The target is a DUF493 family protein from Victivallis, possibly one domain of it. Its site combines a sheet bearing hydrophobic and basic side chains, a serine-rich loop and a neighbouring helix.

Target sequence: MAKQIDPQKQELRFPVDWEFRVIVETAKAEAARPALAAVLEKYEQPPLLHNGLNSSSGRYQTFKAPATLISREMMEALAADLAAVEGVKFVL

The binder is a three-helix miniprotein of 65 residues.

Starting sequence: SKIEDKVIEIIMKILDYAKSKKPALAQKKARELIRELLKDESEEEVKEIYDILTEVFLKILEENQ

Co-folded model of the target and the binder:
């Protein structure tokens, strides 16, 4: 059985400065904010979140979480820990 | 544009997958596919597209209420 590998496939380069978009339920956002900051602190990132876009109804809001990512493993672990915070719907 | 249409198609496929039992995997796949699609775009354009994607995800969440 022959394998075909796309020679145009590109690996993600690190380190990269990234800004996660963390979409949360508004009802849980006040509790989520310090929990998200603690996740950033666990990975030695500034525990600082910025407000992003809100949904039209106000039921959802976005936090922006800057991080300097040194590897794909760090990126996925940090994203997974952010996504695990209660009230978080998506991490982009 | 053709790139915007492709990004929307990929997101719709991933959101269909996210209705499965593995939403965290769907989010990881979304990030990977978006980065691959945008690998040749400028940093400024990538930031703009991620803001558009955030708006799309917010709209989808409201529609699923």

All structures and outcomes here are predictions, with no measured affinities behind them. Each step edits the incumbent, the best design so far, and is compared with it.

What does T54L do in the binder's third helix, where Thr54 rests against target Ile23, Leu53 and Thr62?

Result: The design ranks lower. No reliable pose emerges, so the new contacts are unknown. Leucine may be too large for the space that threonine fills.

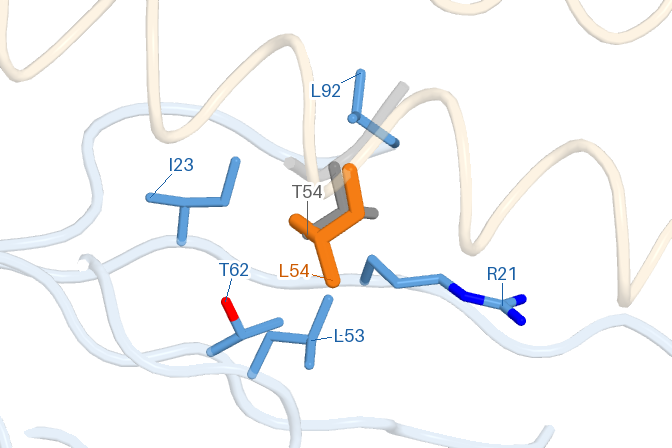
T54L near target Ile23, Leu53 and Thr62, with the old side chain gray, the new one orange and target residues blue. Dashes in these pictures mark polar contacts in a single prediction; the text follows the consensus of the predictions, so the two can differ.

What about Q27I with E62T? Binder Gln27, in the second helix, touches target Phe90 and hydrogen-bonds to the backbone of Lys89 and Val91. Binder Glu62, in the third, hydrogen-bonds to target Ser55, Ser56 and Ser57.

Result: Computed binding goes down, and the binder cannot be placed with confidence. Both edits probably cost hydrogen bonds, but their effects cannot be separated.

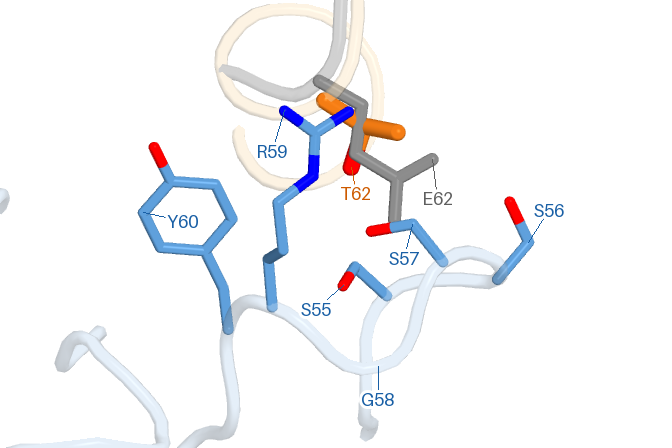
E62T beside target Ser55 through Tyr60.

Does L37A matter, given that Leu37, in the binder's second helix, has no lasting contact with the target?

Result: It ranks lower, without a dependable pose. Contacts do not explain this, though the leucine may support the binder's own fold.

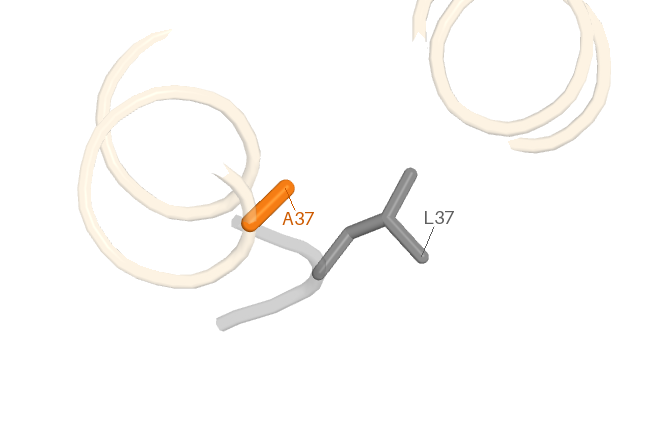
L37A, with no target residue close enough to draw.

How does L61D fare in the third helix, where binder Leu61 lies against target Tyr60 and Lys89?

Result: Predicted binding falls, and the pose is uncertain. Aspartate may be too short to cover these neighbours while keeping its charge exposed to water.

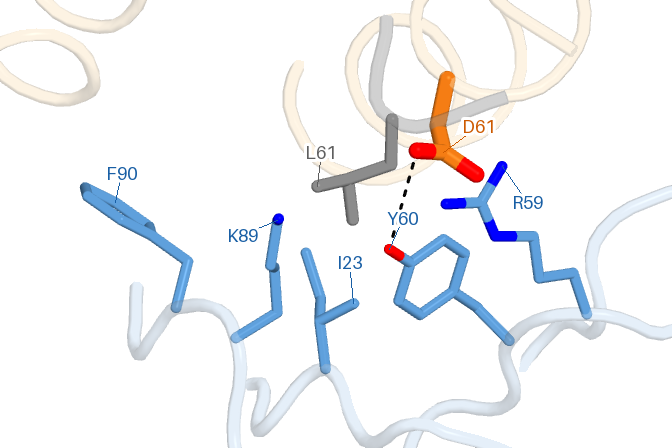
L61D near target Tyr60, Lys89 and Phe90.

What follows from R35W in the second helix, where binder Arg35 touches target Met75?

Result: The rank is about the same, so the incumbent stays. Tryptophan reaches target Phe14 and Trp18 as well as Met75, while binder Lys28 leaves target Glu76 and binder Gln65 loses its hydrogen bond to target Arg59. Gains and losses may cancel.

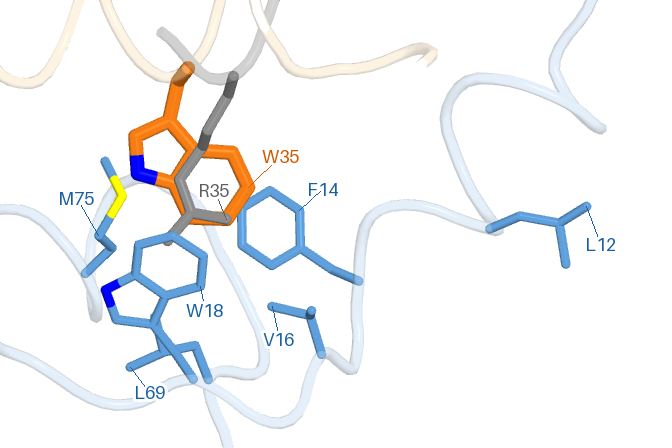
R35W near target Phe14, Trp18 and Met75.

What happens when E36S accompanies L58D? Binder Glu36, in the second helix, has no regular target partner. Binder Leu58, in the third, nestles among target Ile23, Leu53, Asn54, Ser55 and Tyr60.

Result: The pair ranks lower and yields no trustworthy pose. Burying a charge in a largely hydrophobic patch is the likely cost, although neither edit is tested alone.

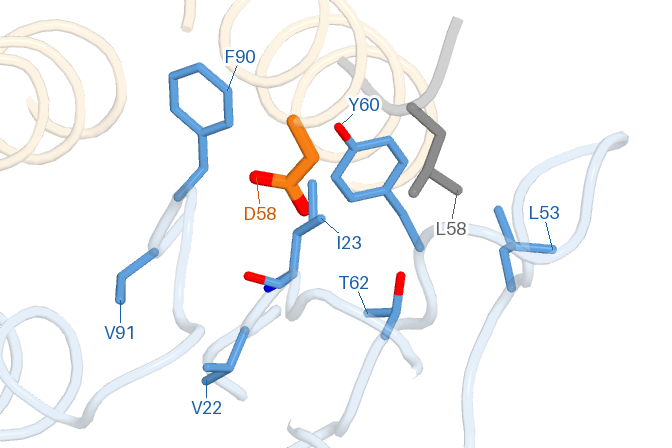
L58D, laid onto the earlier design's pose, near target Ile23, Leu53 and Tyr60.

What does E62I do where binder Glu62 bonds to the target's serine loop and leans on its Tyr60?

Result: Computed binding goes down, with no clear placement of the binder. Isoleucine's side chain cannot accept hydrogen bonds, which probably leaves the loop without a partner.

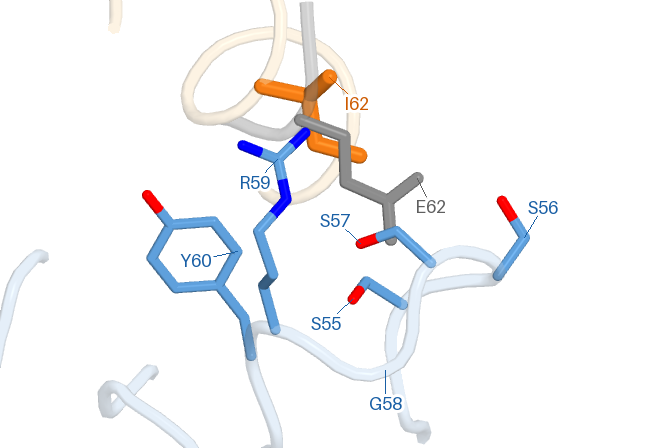
E62I beside target Ser55 through Tyr60.

And E62D, which shortens that same loop-binding glutamate by one carbon?

Result: The design ranks far higher and becomes the incumbent. Asp62 hydrogen-bonds to the side chains of target Ser55 and Ser57 and the backbone of Ser56 and Ser57, while its own backbone bonds to target Arg59. Binder Glu55 gains contact with target Leu53, and binder Phe57 loses target Leu92. The shorter acid plausibly holds the loop with less flexibility to give up.

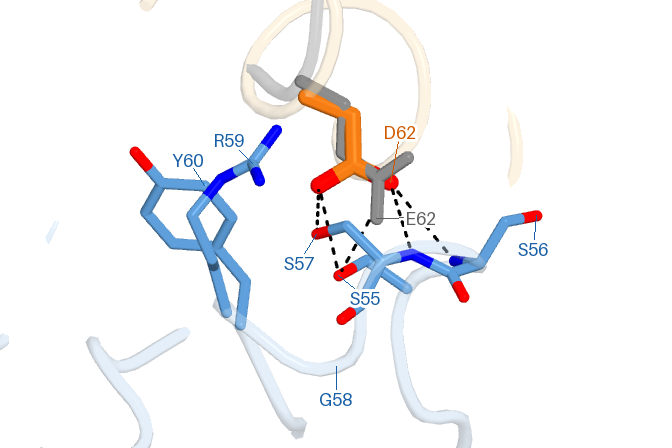
E62D beside target Ser55 through Tyr60.

What comes of K47Q in the third helix, where binder Lys47 only grazes target Arg21?

Result: Computed binding holds level, and the edit is not kept. Gln47 hydrogen-bonds to target Arg21 through both side chain and backbone, and some packing is gained elsewhere. Binder Gln65 loses its bond to target Arg59, which may offset these gains.

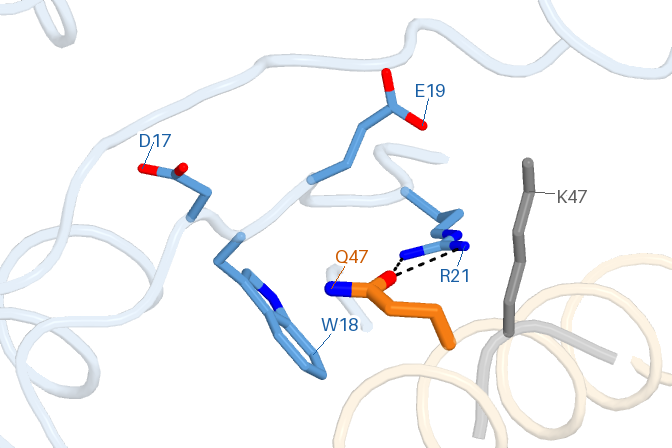
K47Q near target Trp18, Glu19 and Arg21.

How do A30V and E41Q fare together? Binder Ala30, in the second helix, just reaches target Phe90, while binder Glu41 sits in a loop without steady target contact.

Result: The pair ranks higher, and both edits are carried forward. Val30 packs against target Phe90, Gln41 stays off the interface, and binder Gln65 loses its bond to target Arg59. Fuller cover of the aromatic ring could explain the gain, but neither edit is isolated.

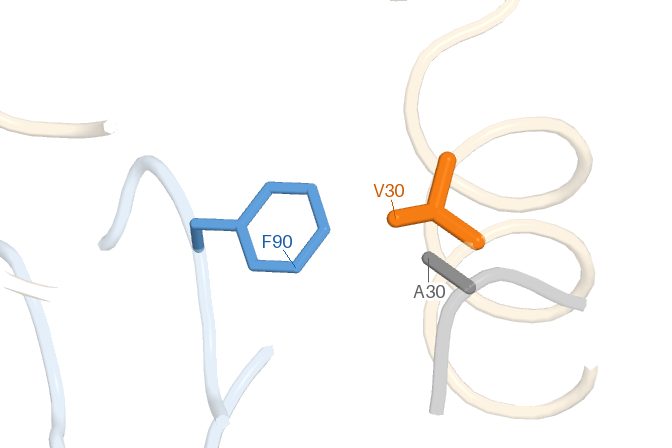
A30V beside target Phe90.

What does F57I do in the third helix, where this incumbent's Phe57 lies on target Ile23, Phe90 and Leu92?

Result: Computed binding goes up, and the edit joins the incumbent. Ile57 touches the same residues, and Tyr17 in the binder's first helix gains a hydrogen bond to the backbone of target Lys89. A smaller hydrophobic side chain may let the binder settle more snugly.

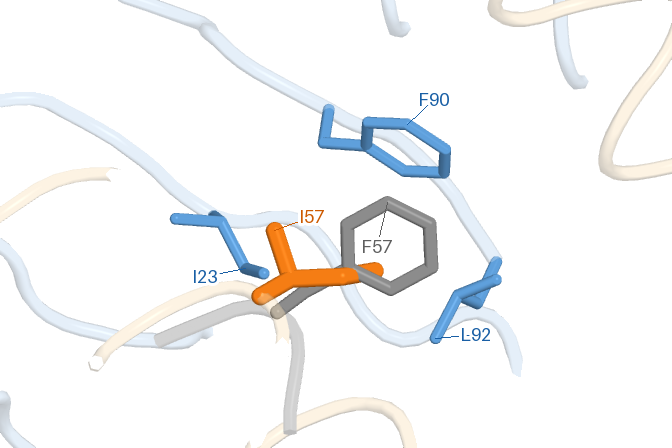
F57I among target Ile23, Phe90 and Leu92.

What about I34A in the second helix, where binder Ile34 brushes target Leu92?

Result: This design ranks higher and takes over as incumbent. Ala34 makes no steady target contact, but binder Arg31 now packs against target Leu92 and the backbone of binder Lys47 bonds to target Arg21. Removing bulk may help these neighbours seat, even though binder Glu32 approaches the like charge of target Glu76.

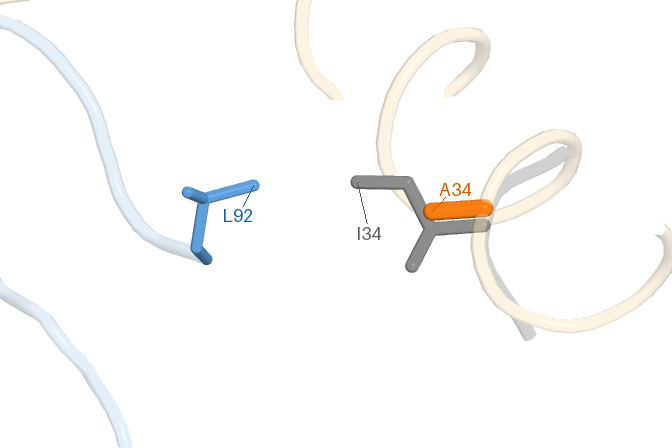
I34A beside target Leu92.

How does Y50W play out in the third helix, where binder Tyr50 sits against target Trp18, Arg21 and Leu92?

Result: Computed binding drops sharply. Tryptophan touches the same residues, so the contacts do not explain the loss. The site may be sensitive to ring size and shape.

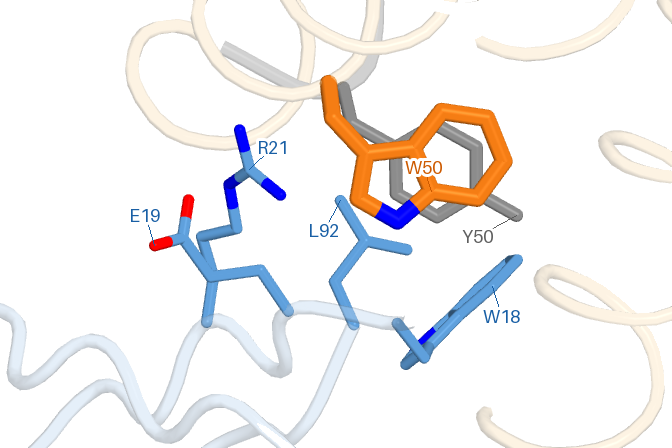
Y50W among target Trp18, Arg21 and Leu92.

What does Q65N change at the binder's tail, where Gln65 touches target Arg59 and Tyr60 and hydrogen-bonds to the latter?

Result: The rank hardly moves, and the incumbent stands. Asn65 keeps the bond to Tyr60, while binder Asp62 gains a salt bridge and a backbone hydrogen bond to target Arg59. One way of engaging that arginine seems to replace another.

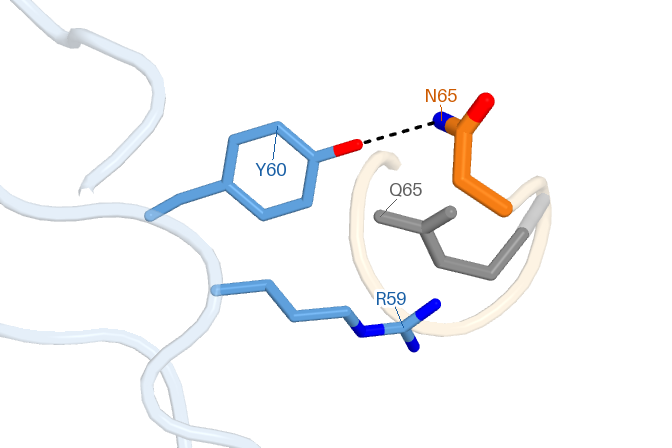
Q65N beside target Arg59 and Tyr60.

What happens with R31K and R35N in the second helix? Binder Arg31 touches target Ala79 and Leu92 and hydrogen-bonds to the backbone of Val91. Binder Arg35 lies near the like charge of target Arg72.

Result: The pair ranks far lower. Lys31 contacts target Met75 instead, Asn35 skims target Leu12 and Met75, and binder Tyr17 loses target Lys89 and Phe90. Lysine may lack the reach and bonding geometry of Arg31, though the two edits are not separated.

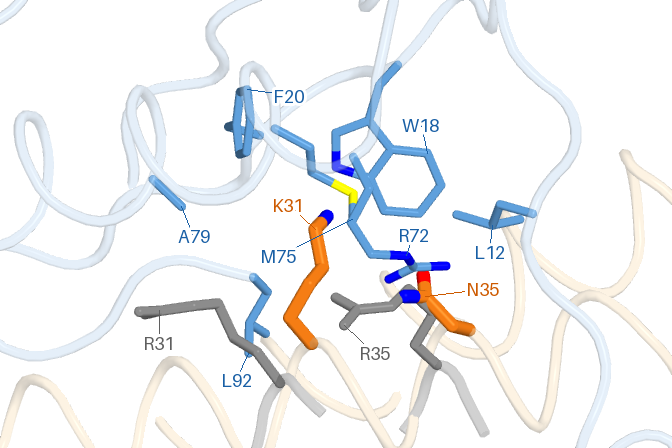
R31K and R35N near target Arg72, Met75, Ala79 and Leu92.

What does L61E do where binder Leu61 still rests on target Tyr60 and Lys89?

Result: Predicted binding is essentially unchanged, and leucine stays. Glu61 keeps both contacts. Its extra carbon may allow packing that aspartate could not manage, although L61D was tested in a different incumbent.

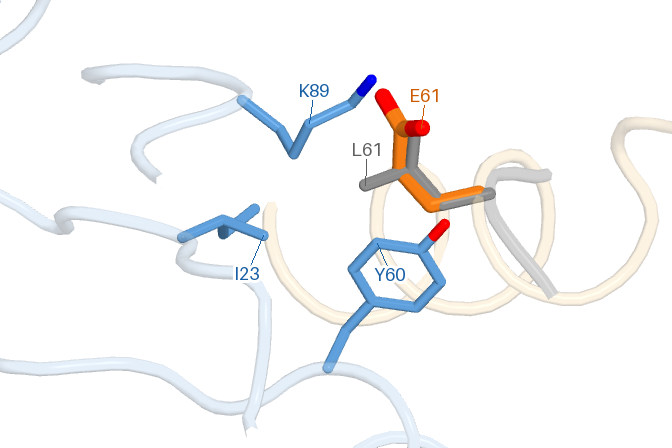
L61E near target Ile23, Tyr60 and Lys89.

How does I57F fare now, restoring the ring where binder Ile57 meets target Ile23, Phe90 and Leu92?

Result: It ranks far lower. Phe57 keeps Ile23 and Phe90 but misses Leu92, and binder Arg31 loses target Val91 and Leu92. New bonds from binder Asp62 to target Arg59 do not compensate. As the earlier swap suggests, the ring probably hinders close seating.

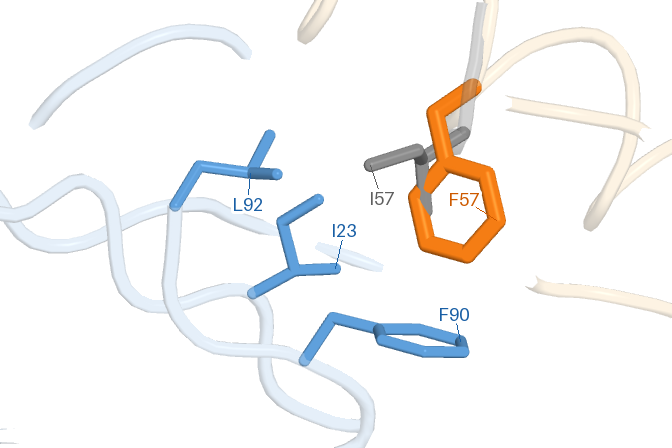
I57F among target Ile23, Phe90 and Leu92.

What follows from L53K in the third helix, where the binder's own Leu53 makes only glancing contact with target Leu92?

Result: Computed binding goes down steeply. Lys53 also just reaches Leu92, but the pose shifts, and binder Tyr17 and Gln27 both lose their bonds to the backbone of target Lys89. The leucine may brace the binder's helices in a way that a charged residue cannot.

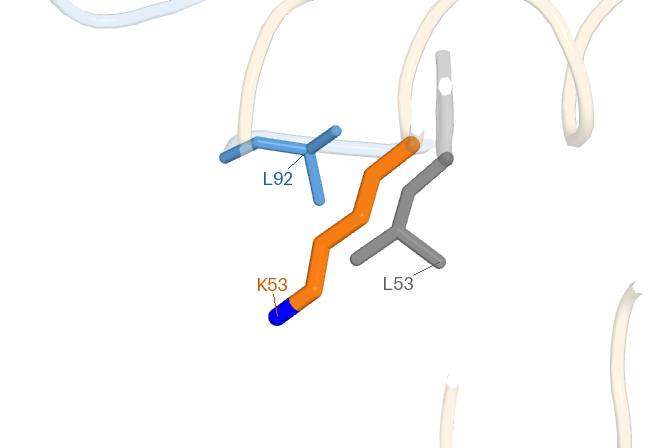
L53K beside target Leu92.

What about R31M with Y50A? Binder Arg31 engages target Ala79, Val91 and Leu92, and binder Tyr50 covers target Trp18, Arg21 and Leu92.

Result: The design ranks far lower. Met31 touches target Phe20, Ala79 and Val91 without the backbone hydrogen bond, and Ala50 retains only Arg21. Binder Gln27 and Lys47 also lose hydrogen bonds. Lost polar anchoring and lost aromatic packing could both contribute.

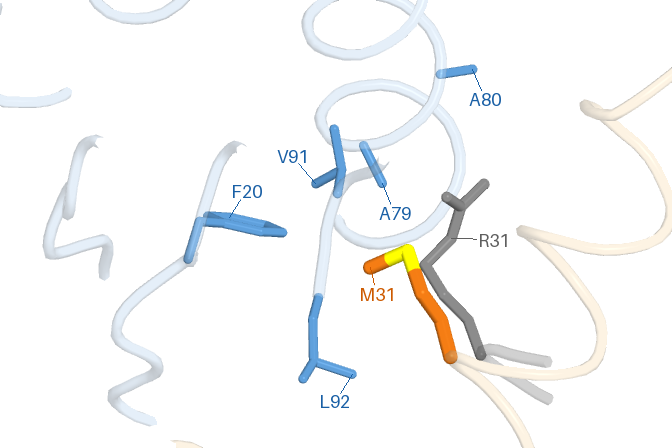
R31M near target Phe20, Ala79, Val91 and Leu92.

The best design overall carries A30V, I34A, E41Q, F57I and E62D. It ranks far higher than the start, and its interface is predicted with confidence.

Final sequence: SKIEDKVIEIIMKILDYAKSKKPALAQKKVRELARELLKDQSEEEVKEIYDILTEVILKILDENQ

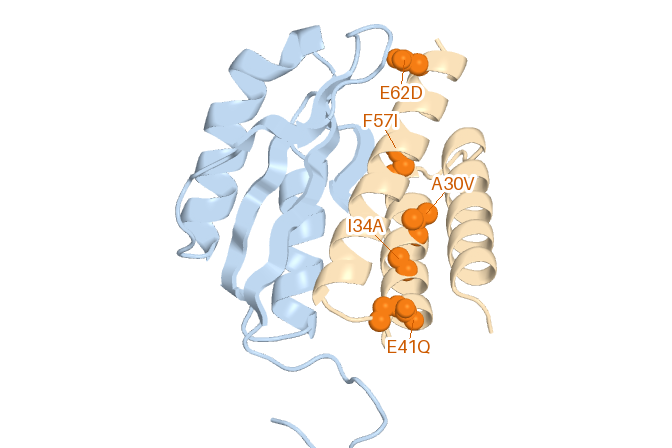
The final complex, with the target pale blue, the binder pale orange and side chains that differ from the start as orange spheres.

The predictions favor a short acid at binder position 62, where aspartate hydrogen-bonds to the target's serine loop. Over the sheet they favor modestly sized side chains: binder Thr54, Ile57 and Leu58 surround target Ile23, and Ile57 also reaches target Phe90 and Leu92. Binder Tyr50 suits the patch around target Trp18 and Arg21, next to binder Asp51, which was never edited and forms salt bridges with target Arg21 and Lys64.

Along the target strand from Lys89 to Val91, the modelled interface uses hydrogen bonds to the backbone from binder Tyr17, Gln27 and Arg31. A small Ala34 is favored nearby, and Val30, introduced in a pair, adds packing on target Phe90. There is some latitude elsewhere, since binder Trp35, Gln47, Glu61 and Asn65 each leave computed binding about level.

The predictions argue against extra bulk at binder positions 50, 54 and 57, isoleucine at 62 and aspartate at 61. Paired edits also caution against a charge at 58 or replacing Arg31. They favor keeping binder Leu37 and Leu53 too, since residues that scarcely meet the target may still hold its binding partners in place.